Side-chain edits to a minibinder against the dystrophin calponin-homology domain

Target, a calponin-homology (CH) domain of human dystrophin: DVQKKTFTKWVNAQFSKFGKQHIENLFSDLQDGRRLLDLLEGLTGQKLPKEKGSTRVHALNNVNKALRVLQNNNVDLVNIGSTDIVDGNHKLTLGLIWNIILHWQ

Starting binder, 70 residues: SRRRLENAVFNALFEPEFQALIERFAGADAREKIEIGREILKLLGLTVNAEEERFFIRTVDKYAKARYHA

In silico complex, binder last:
């Protein structure tokens, strides 16, 4: 999948810039929201603490925090919810990253 | 609107014809990028004014750079 590769490469370029470990699979590695918070922390300079647990509720809370940060930065996320990301929805995960790329690229 | 144009590019990413155009776009000079951007607009059935055209081309360029920039 060209878009999976392209967006993974872009995210990892940011992680290299921030001194953070790379992701391998865009759809699964973003599900718990922890790597999204890492990305947004680097892009915004804002400290973004992660949930200390690994349950679905913790993942939803992490992703909700990330979505809130995006909204606060005027990133338009029409029809993308935290459950879509936690469930690993391919197109909506790509749509989330697309909007991040457009804002920060 | 900017959001409509951004969404149009995103949806186009999943069309095979777009990938051929974006490959040409990535290797093109500034003038040729405008011409290819117009081809993409025609492919998508979009009618835009000059400001929207520039924004659309810039949006495509952001993707092209992510796709082909090492």
């Amino acid at each position: 999948d060209v878009q999976k590769k392209t967006f993974t490469k872009w995210v990892n370029a940011q992680f290299s810039k921030f001194g953070k470990q790379h992701i391998e699979n865009l759809f699964s590695d973003l599900q718990d929201g922890r790597r999204l918070l890492d990305l947004l922390e680097g892009l915004t300079g804002q400290k973004l603490p992660k949930e200390k647990g690994s349950t679905r509720v913790h993942a939803l809370n992490n992703v909700n925090k990330a979505l809130r940060v995006l909204q606060n930065n005027n990133v338009d996320l029409v029809n993308i919810g935290s459950t879509d990301i936690v469930d690993g929805n391919h197109k909506l995960t790509l749509g989330l990253i697309w909007n991040i790329i457009l804002h920060w690229q | 609107s900017r959001r409509r144009l951004e969404n149009a590019v995103f949806n186009a990413l999943f069309e095979p014809e777009f990938q051929a155009l974006i490959e040409r776009f990535a290797g093109a000079d500034a003038r040729e990028k405008i011409e290819i951007g117009r081809e993409i607009l025609k492919l998508l059935g979009l009618t835009v004014n000059a400001e929207e055209e520039r924004f659309f081309i810039r949006t495509v360029d952001k993707y092209a750079k992510a796709r082909y920039h090492a």

The site is mostly helical. At its centre is a nonpolar patch formed by target F7, L94, G95, W98 and L102, bordered by the polar target residues Q3, T6, K9, D76, K91 and Q105. The binder meets it mainly with helices 1 and 4.

All structures here are computed, and every verdict rests on predicted interface quality rather than measured affinity. Each trial edits the parent sequence, meaning the best design so far, and is compared with it.

Trial 1. Q: Would Y63S hurt the binder's predicted grip on the target? A: Yes, it is expected to weaken binding greatly. Binder Y63, in helix 4, hydrogen-bonds to target Q3 and rests against target Q3, F7 and W98. With serine, no reliable bound arrangement emerges. Serine keeps a hydroxyl but probably lacks the reach and surface of the ring. The edit is dropped.

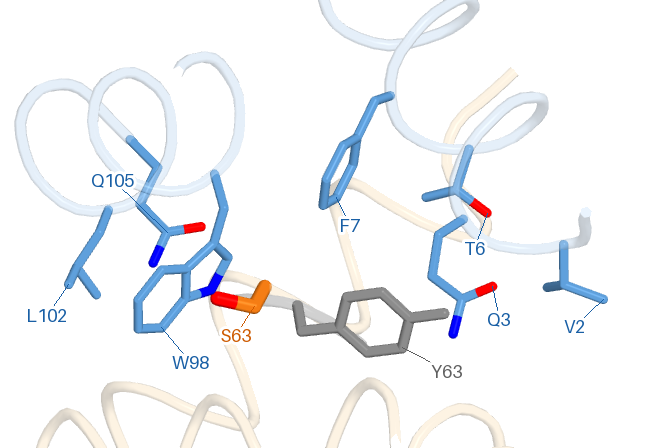
Y63S, with the old side chain gray, the new one orange, and target residues including Q3, F7 and W98 blue. Throughout, dashed lines are the polar contacts of just the one model drawn; a bond that most other predictions lack is treated as absent in the text.

Trial 2. Q: Could you tell me whether H69W loses or gains predicted affinity? A: Neither, so the parent sequence stays. Binder H69, in the tail after helix 4, has a backbone hydrogen bond with target K9. Tryptophan lies against that lysine instead, while binder A66 picks up a backbone hydrogen bond to it. The exchange appears roughly even.

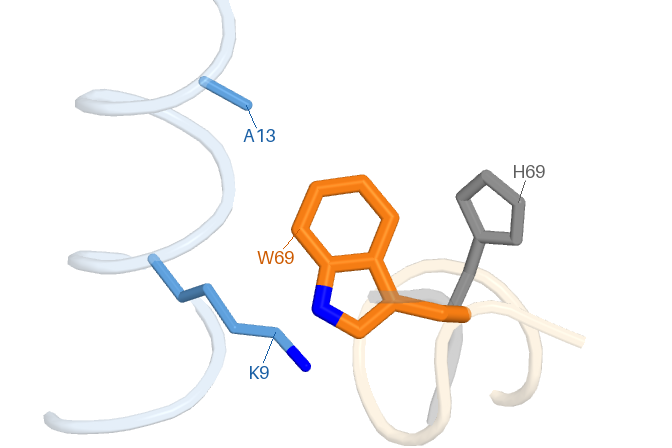
H69W with target K9 and A13.

Trial 3. Q: How should K62M rank against the parent sequence in predicted binding? A: Below it, so lysine stays. Binder K62, in helix 4, lies along target L102 and Q105 and hydrogen-bonds to the backbone of that leucine. Methionine preserves the packing but has no amino group to donate this bond, which may explain the decline. Contacts also shift elsewhere, including the loss of binder R67's backbone bond with target K9.

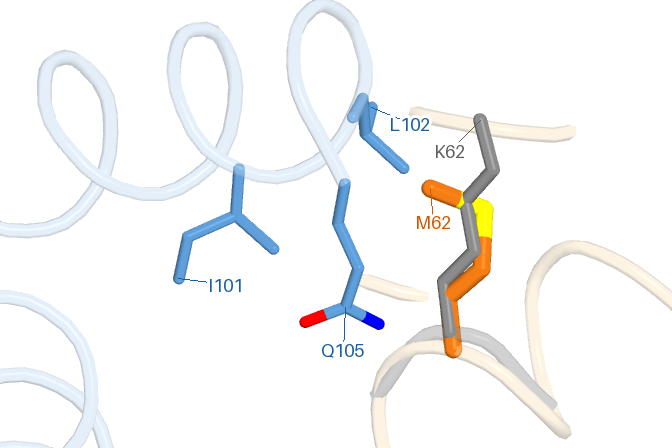
K62M with target I101, L102 and Q105.

Trial 4. Q: Would F14N loosen the binder's modelled hold? A: No, it is predicted to improve it, and the edit is carried forward. Binder F14, in the loop after helix 1, sits against target Q3, K91 and L94. Asparagine leaves the latter two and hydrogen-bonds to the backbone of target V2 and Q3. A polar side chain plausibly suits the exposed backbone at the start of this target helix. Binder F10 and L13 also gain contact with target F7, although binder L13 leaves target W98 and helix 4 loses some hydrogen bonding.

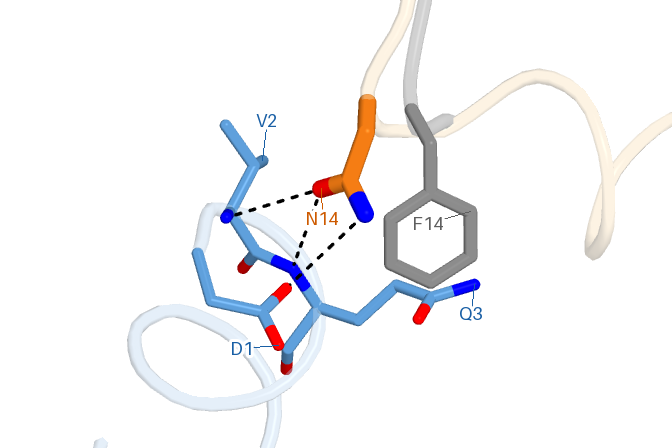
F14N with target D1, V2 and Q3, the old binder superimposed on the new pose.

Trial 5. Q: Does R3K lose or gain predicted affinity? A: It gains slightly and joins the parent sequence. Binder R3, in helix 1, forms a salt bridge with target D76 and hydrogen-bonds to that residue's backbone and to target N99. Lysine keeps the hydrogen bonds and replaces the salt bridge with simple packing. The bridge thus seems dispensable, though the contacts do not explain the small gain.

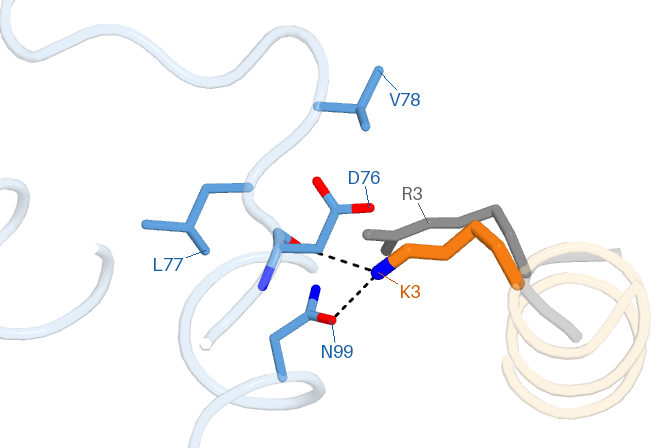
R3K with target D76, L77, V78 and N99.

Trial 6. Q: Where should F10H rank in predicted binding? A: Far below the parent sequence, which is kept. Binder F10, in helix 1, nestles among target F7, K91, L94, G95 and W98. With histidine, the binder cannot be placed with confidence. A smaller, more polar ring is probably a poor match for this largely nonpolar hollow.

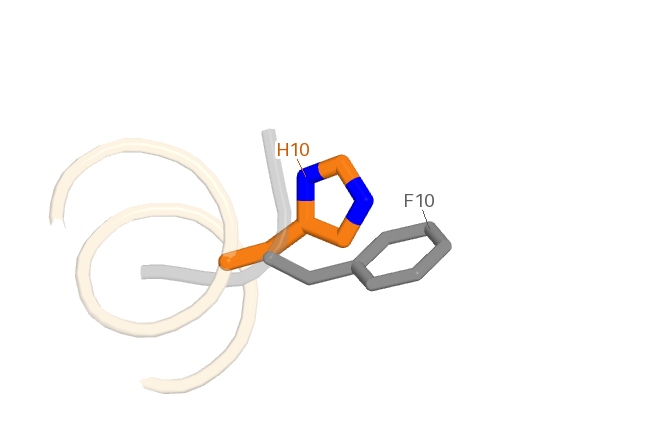
F10H, the old binder superimposed on the new pose, with no target residue near enough to draw.

Trial 7. Q: Would N14H together with A66L hurt the predicted grip? A: No, binding should hold steady, and neither edit is kept. Binder N14 rests on target Q3, which histidine only grazes. In helix 4, leucine keeps binder A66's contact with target W10 and extends to target I101. A loss in the loop might offset a gain on the helix, but the paired edits cannot be separated.

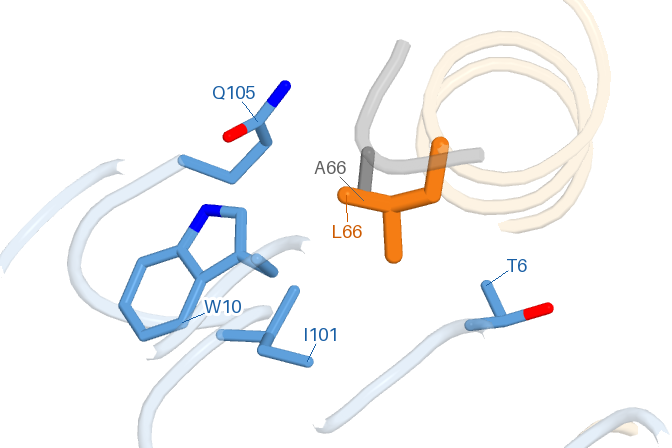
A66L with target T6, W10, I101 and Q105.

Trial 8. Q: Can you say whether K42N loses or gains predicted affinity? A: There is neither gain nor loss, and the parent sequence stands. Binder position 42 lies in helix 3, where neither lysine nor asparagine makes lasting contact with the target. New contacts appear at binder L13 and R67 without moving the ranking.

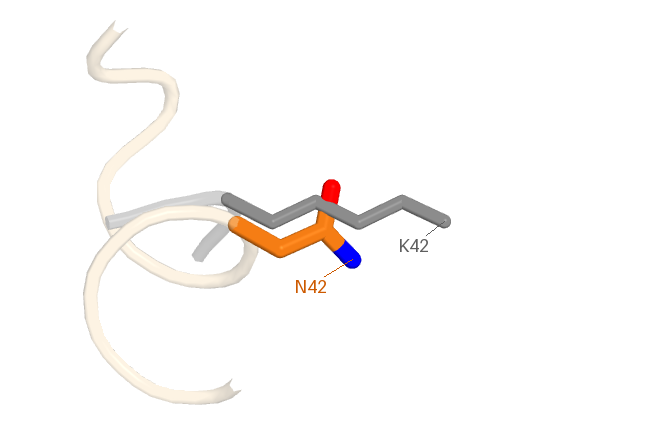
K42N, with no target residue near enough to draw.

Trial 9. Q: How should F10W with Y63Q rank in modelled binding? A: Far below the parent sequence, so both are dropped. Binder F10 and Y63 approach target W98 from helices 1 and 4, and the variant has no dependable pose. Tryptophan may overfill the hollow, and glutamine removes an aromatic face. Either or both could be responsible.

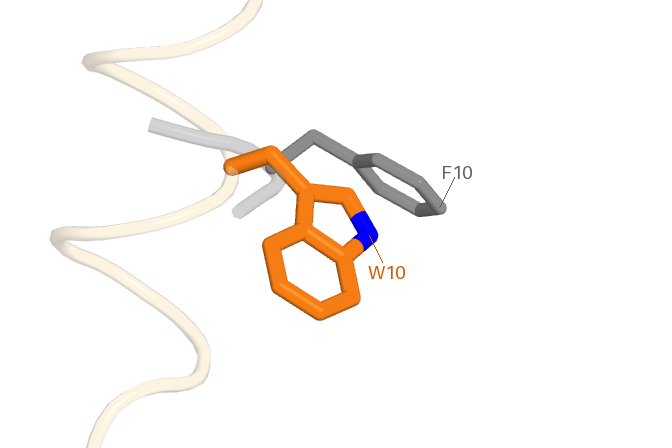
F10W, the old binder superimposed on the new pose, with no target residue near enough to draw.

Trial 10. Q: Would T59W weaken the binder's predicted hold? A: Yes, severely, so threonine stays. Binder T59, in helix 4, sits directly against target W98. With tryptophan there, the complex cannot be modelled reliably. The likely cause is crowding, since a large double ring must fit where a short side chain already reaches the target.

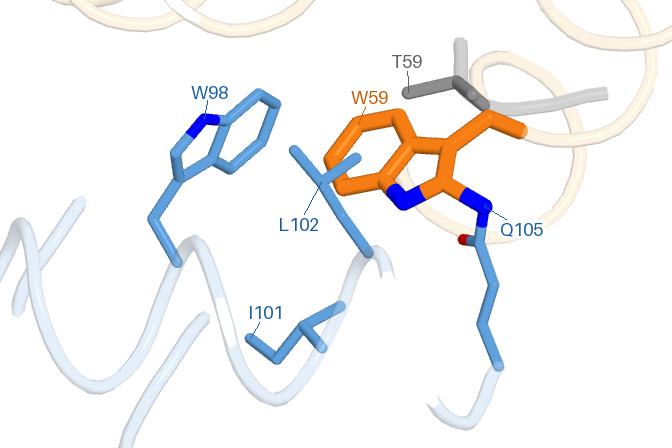
T59W with target W98, I101, L102 and Q105, the old binder superimposed on the new pose.

Trial 11. Q: Is Q19F expected to lose or gain affinity? A: It is predicted to lose a great deal and is not kept. Binder Q19, in helix 2, touches target V2, as does phenylalanine. Elsewhere, binder L13 loses target Q3 and F7, while binder Y63 moves from target T6 to F7. The bulky ring at the rim may therefore disturb how the central residues sit.

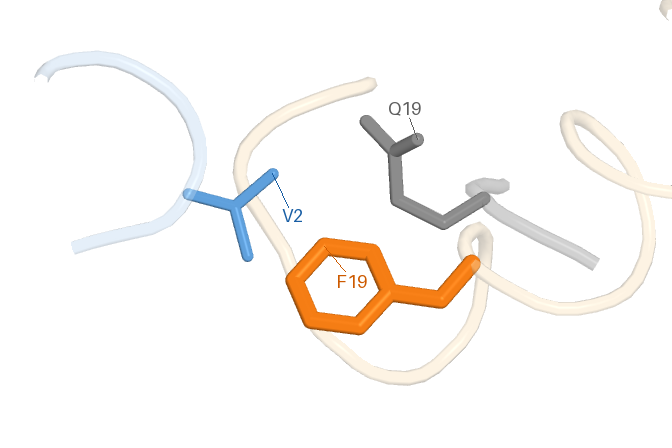
Q19F with target V2.

Trial 12. Q: Where does Q19F combined with K62W rank in predicted binding? A: Far below the parent sequence, which stays. Binder Q19 touches target V2, and binder K62 hydrogen-bonds to the backbone of target L102 and Q105. The variant finds no convincing placement. Because Q19F alone already does badly, the effect of the tryptophan cannot be judged.

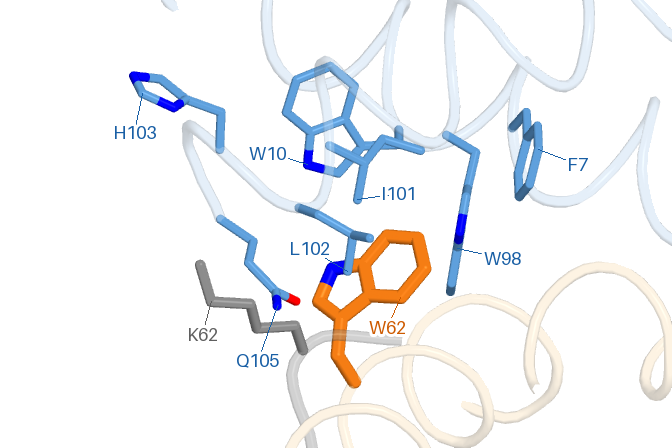
K62W with target residues including W98, I101, L102 and Q105.

Trial 13. Q: Would A66Q with R67S hurt the modelled grip? A: Yes, binding is predicted to be much weaker, and both are discarded. In helix 4, binder A66 meets target W10 and binder R67 meets target T6. The variant's pose is too uncertain to give new contacts. A polar amide may sit poorly against the target's tryptophan, or serine may destabilize the binder helix, but neither edit is tested alone.

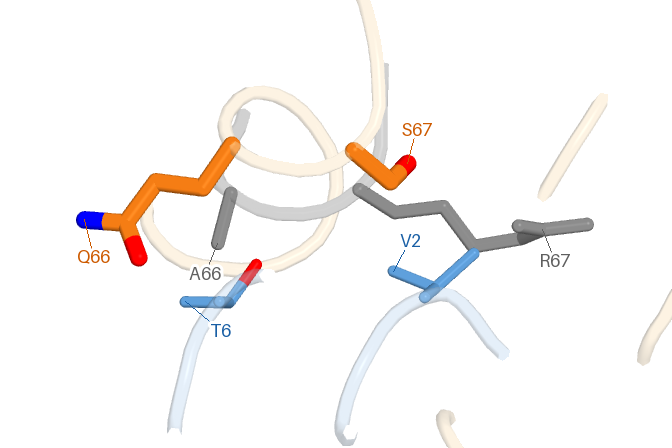
A66Q and R67S with target V2 and T6, the old binder superimposed on the new pose.

Trial 14. Q: Could you tell me whether F10V loses or gains predicted affinity? A: It loses heavily, so phenylalanine stays. Binder F10 spans the patch around target F7, L94 and W98, whereas valine yields no trustworthy pose. Since valine is also nonpolar, this suggests that the position needs the ring's size and flat shape as well as its hydrophobicity.

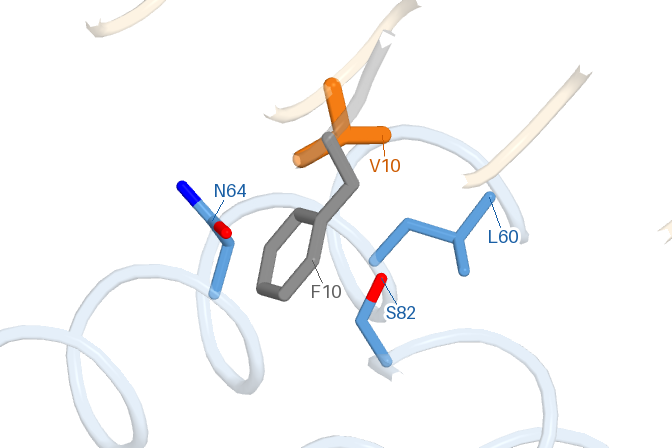
F10V with target L60, N64 and S82, the old binder superimposed on the new pose.

Trial 15. Q: How should L13Q with R67A rank in predicted binding? A: Above the parent sequence, and both are carried forward. In helix 1, glutamine retains binder L13's packing against target Q3 and F7 and adds a hydrogen bond to the former. In helix 4, alanine gives up binder R67's contact with target T6 and makes a backbone hydrogen bond with target K9. Amide pairing or a closer approach of the trimmed helix could help, but the credit belongs to the pair.

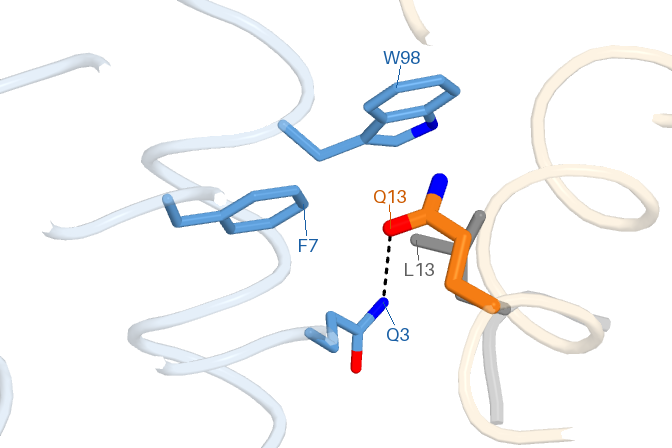
L13Q with target Q3, F7 and W98.

Trial 16. Q: Would Q13M with A70N harm predicted binding? A: No, it should stay about the same, and neither is adopted. Methionine loses binder Q13's hydrogen bond to target Q3 but reaches target W98. At the binder's tail, A70 rests on target W10, while asparagine only brushes that residue and its neighbours, including target K9 and A13.

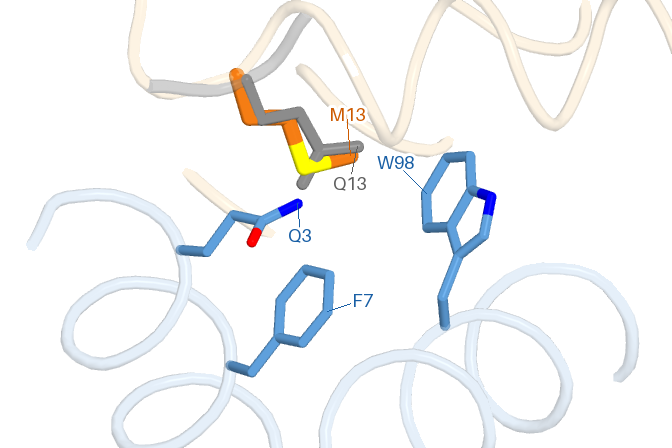
Q13M with target Q3, F7 and W98.

Trial 17. Q: Does Q13M alone lose or gain predicted affinity? A: Neither, so glutamine stays. Methionine again lies against target Q3, F7 and W98 without the hydrogen bond, and binder K62 loses its bond to the backbone of target Q105. Extra nonpolar contact seems to compensate. The result also implies that A70N matters little in the previous trial.

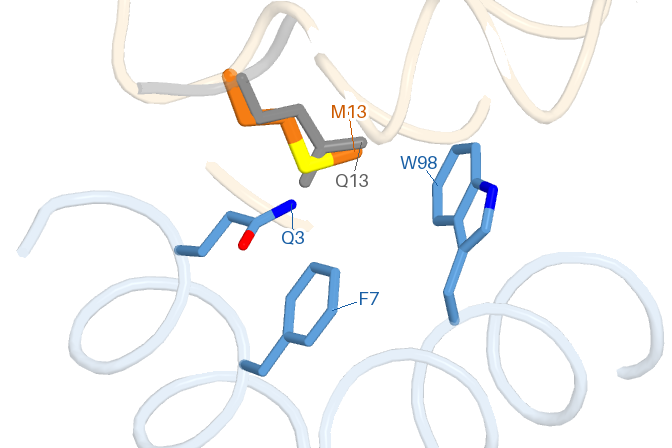
Q13M beside target Q3, F7 and W98.

Trial 18. Q: How should A28G with A70Q rank in predicted binding? A: Level with the parent sequence, which is retained. Binder position 28 is in a loop and has no persistent target contact with either residue. At binder position 70, glutamine exchanges target W10 for target K9 and A13, plus a backbone hydrogen bond with target Q105. The tail appears to accept several arrangements.

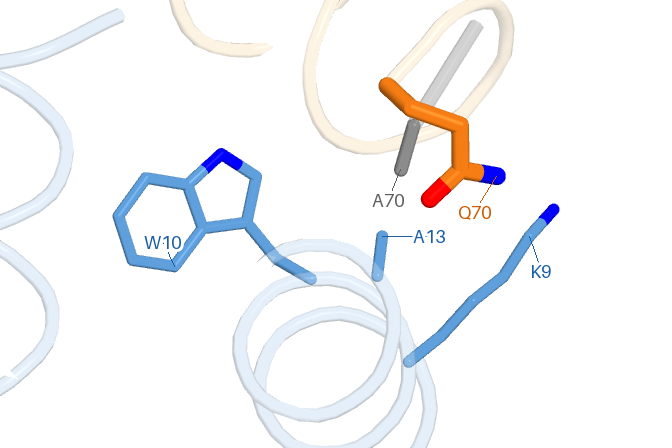
A70Q with target K9, W10 and A13.

The best design overall comes from trial 15 and carries R3K, L13Q, F14N and R67A. It ranks far above the start in predicted binding, and its interface is modelled with confidence.

Final binder: SRKRLENAVFNAQNEPEFQALIERFAGADAREKIEIGREILKLLGLTVNAEEERFFIRTVDKYAKAAYHA

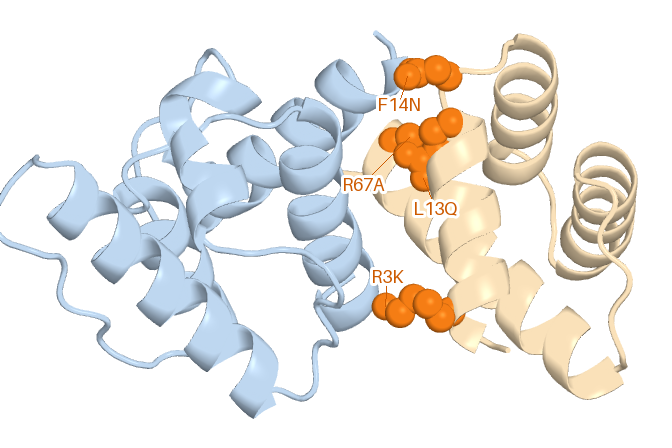
The final complex, with the target pale blue, the binder pale orange, and side chains that differ from the start as orange spheres.

What does this target want from a binder? At the centre, the predictions favor a close fit around target W98, with phenylalanine at binder position 10, tyrosine at 63 and a compact residue such as threonine at 59. Binder E6 and V9 also contact that tryptophan but are untested.

At the rim, the predictions favor side chains that can hydrogen-bond: asparagine at binder position 14 for the backbone of target V2 and Q3, lysine at 62 for the backbone of target L102 and Q105, and, by a slight margin, lysine at 3 near target N99. Binder position 13 accepts glutamine or methionine alongside alanine at 67, while positions 28, 42, 69 and 70 tolerate the edits tried.

The predictions argue against replacing the binder's central aromatic rings, adding a bulky ring at 19 or 59, removing the amino group at 62, or combining A66Q with R67S. Extra nonpolar bulk brings no predicted gain in these trials, and the favored pattern is a snug aromatic centre with polar partners around it.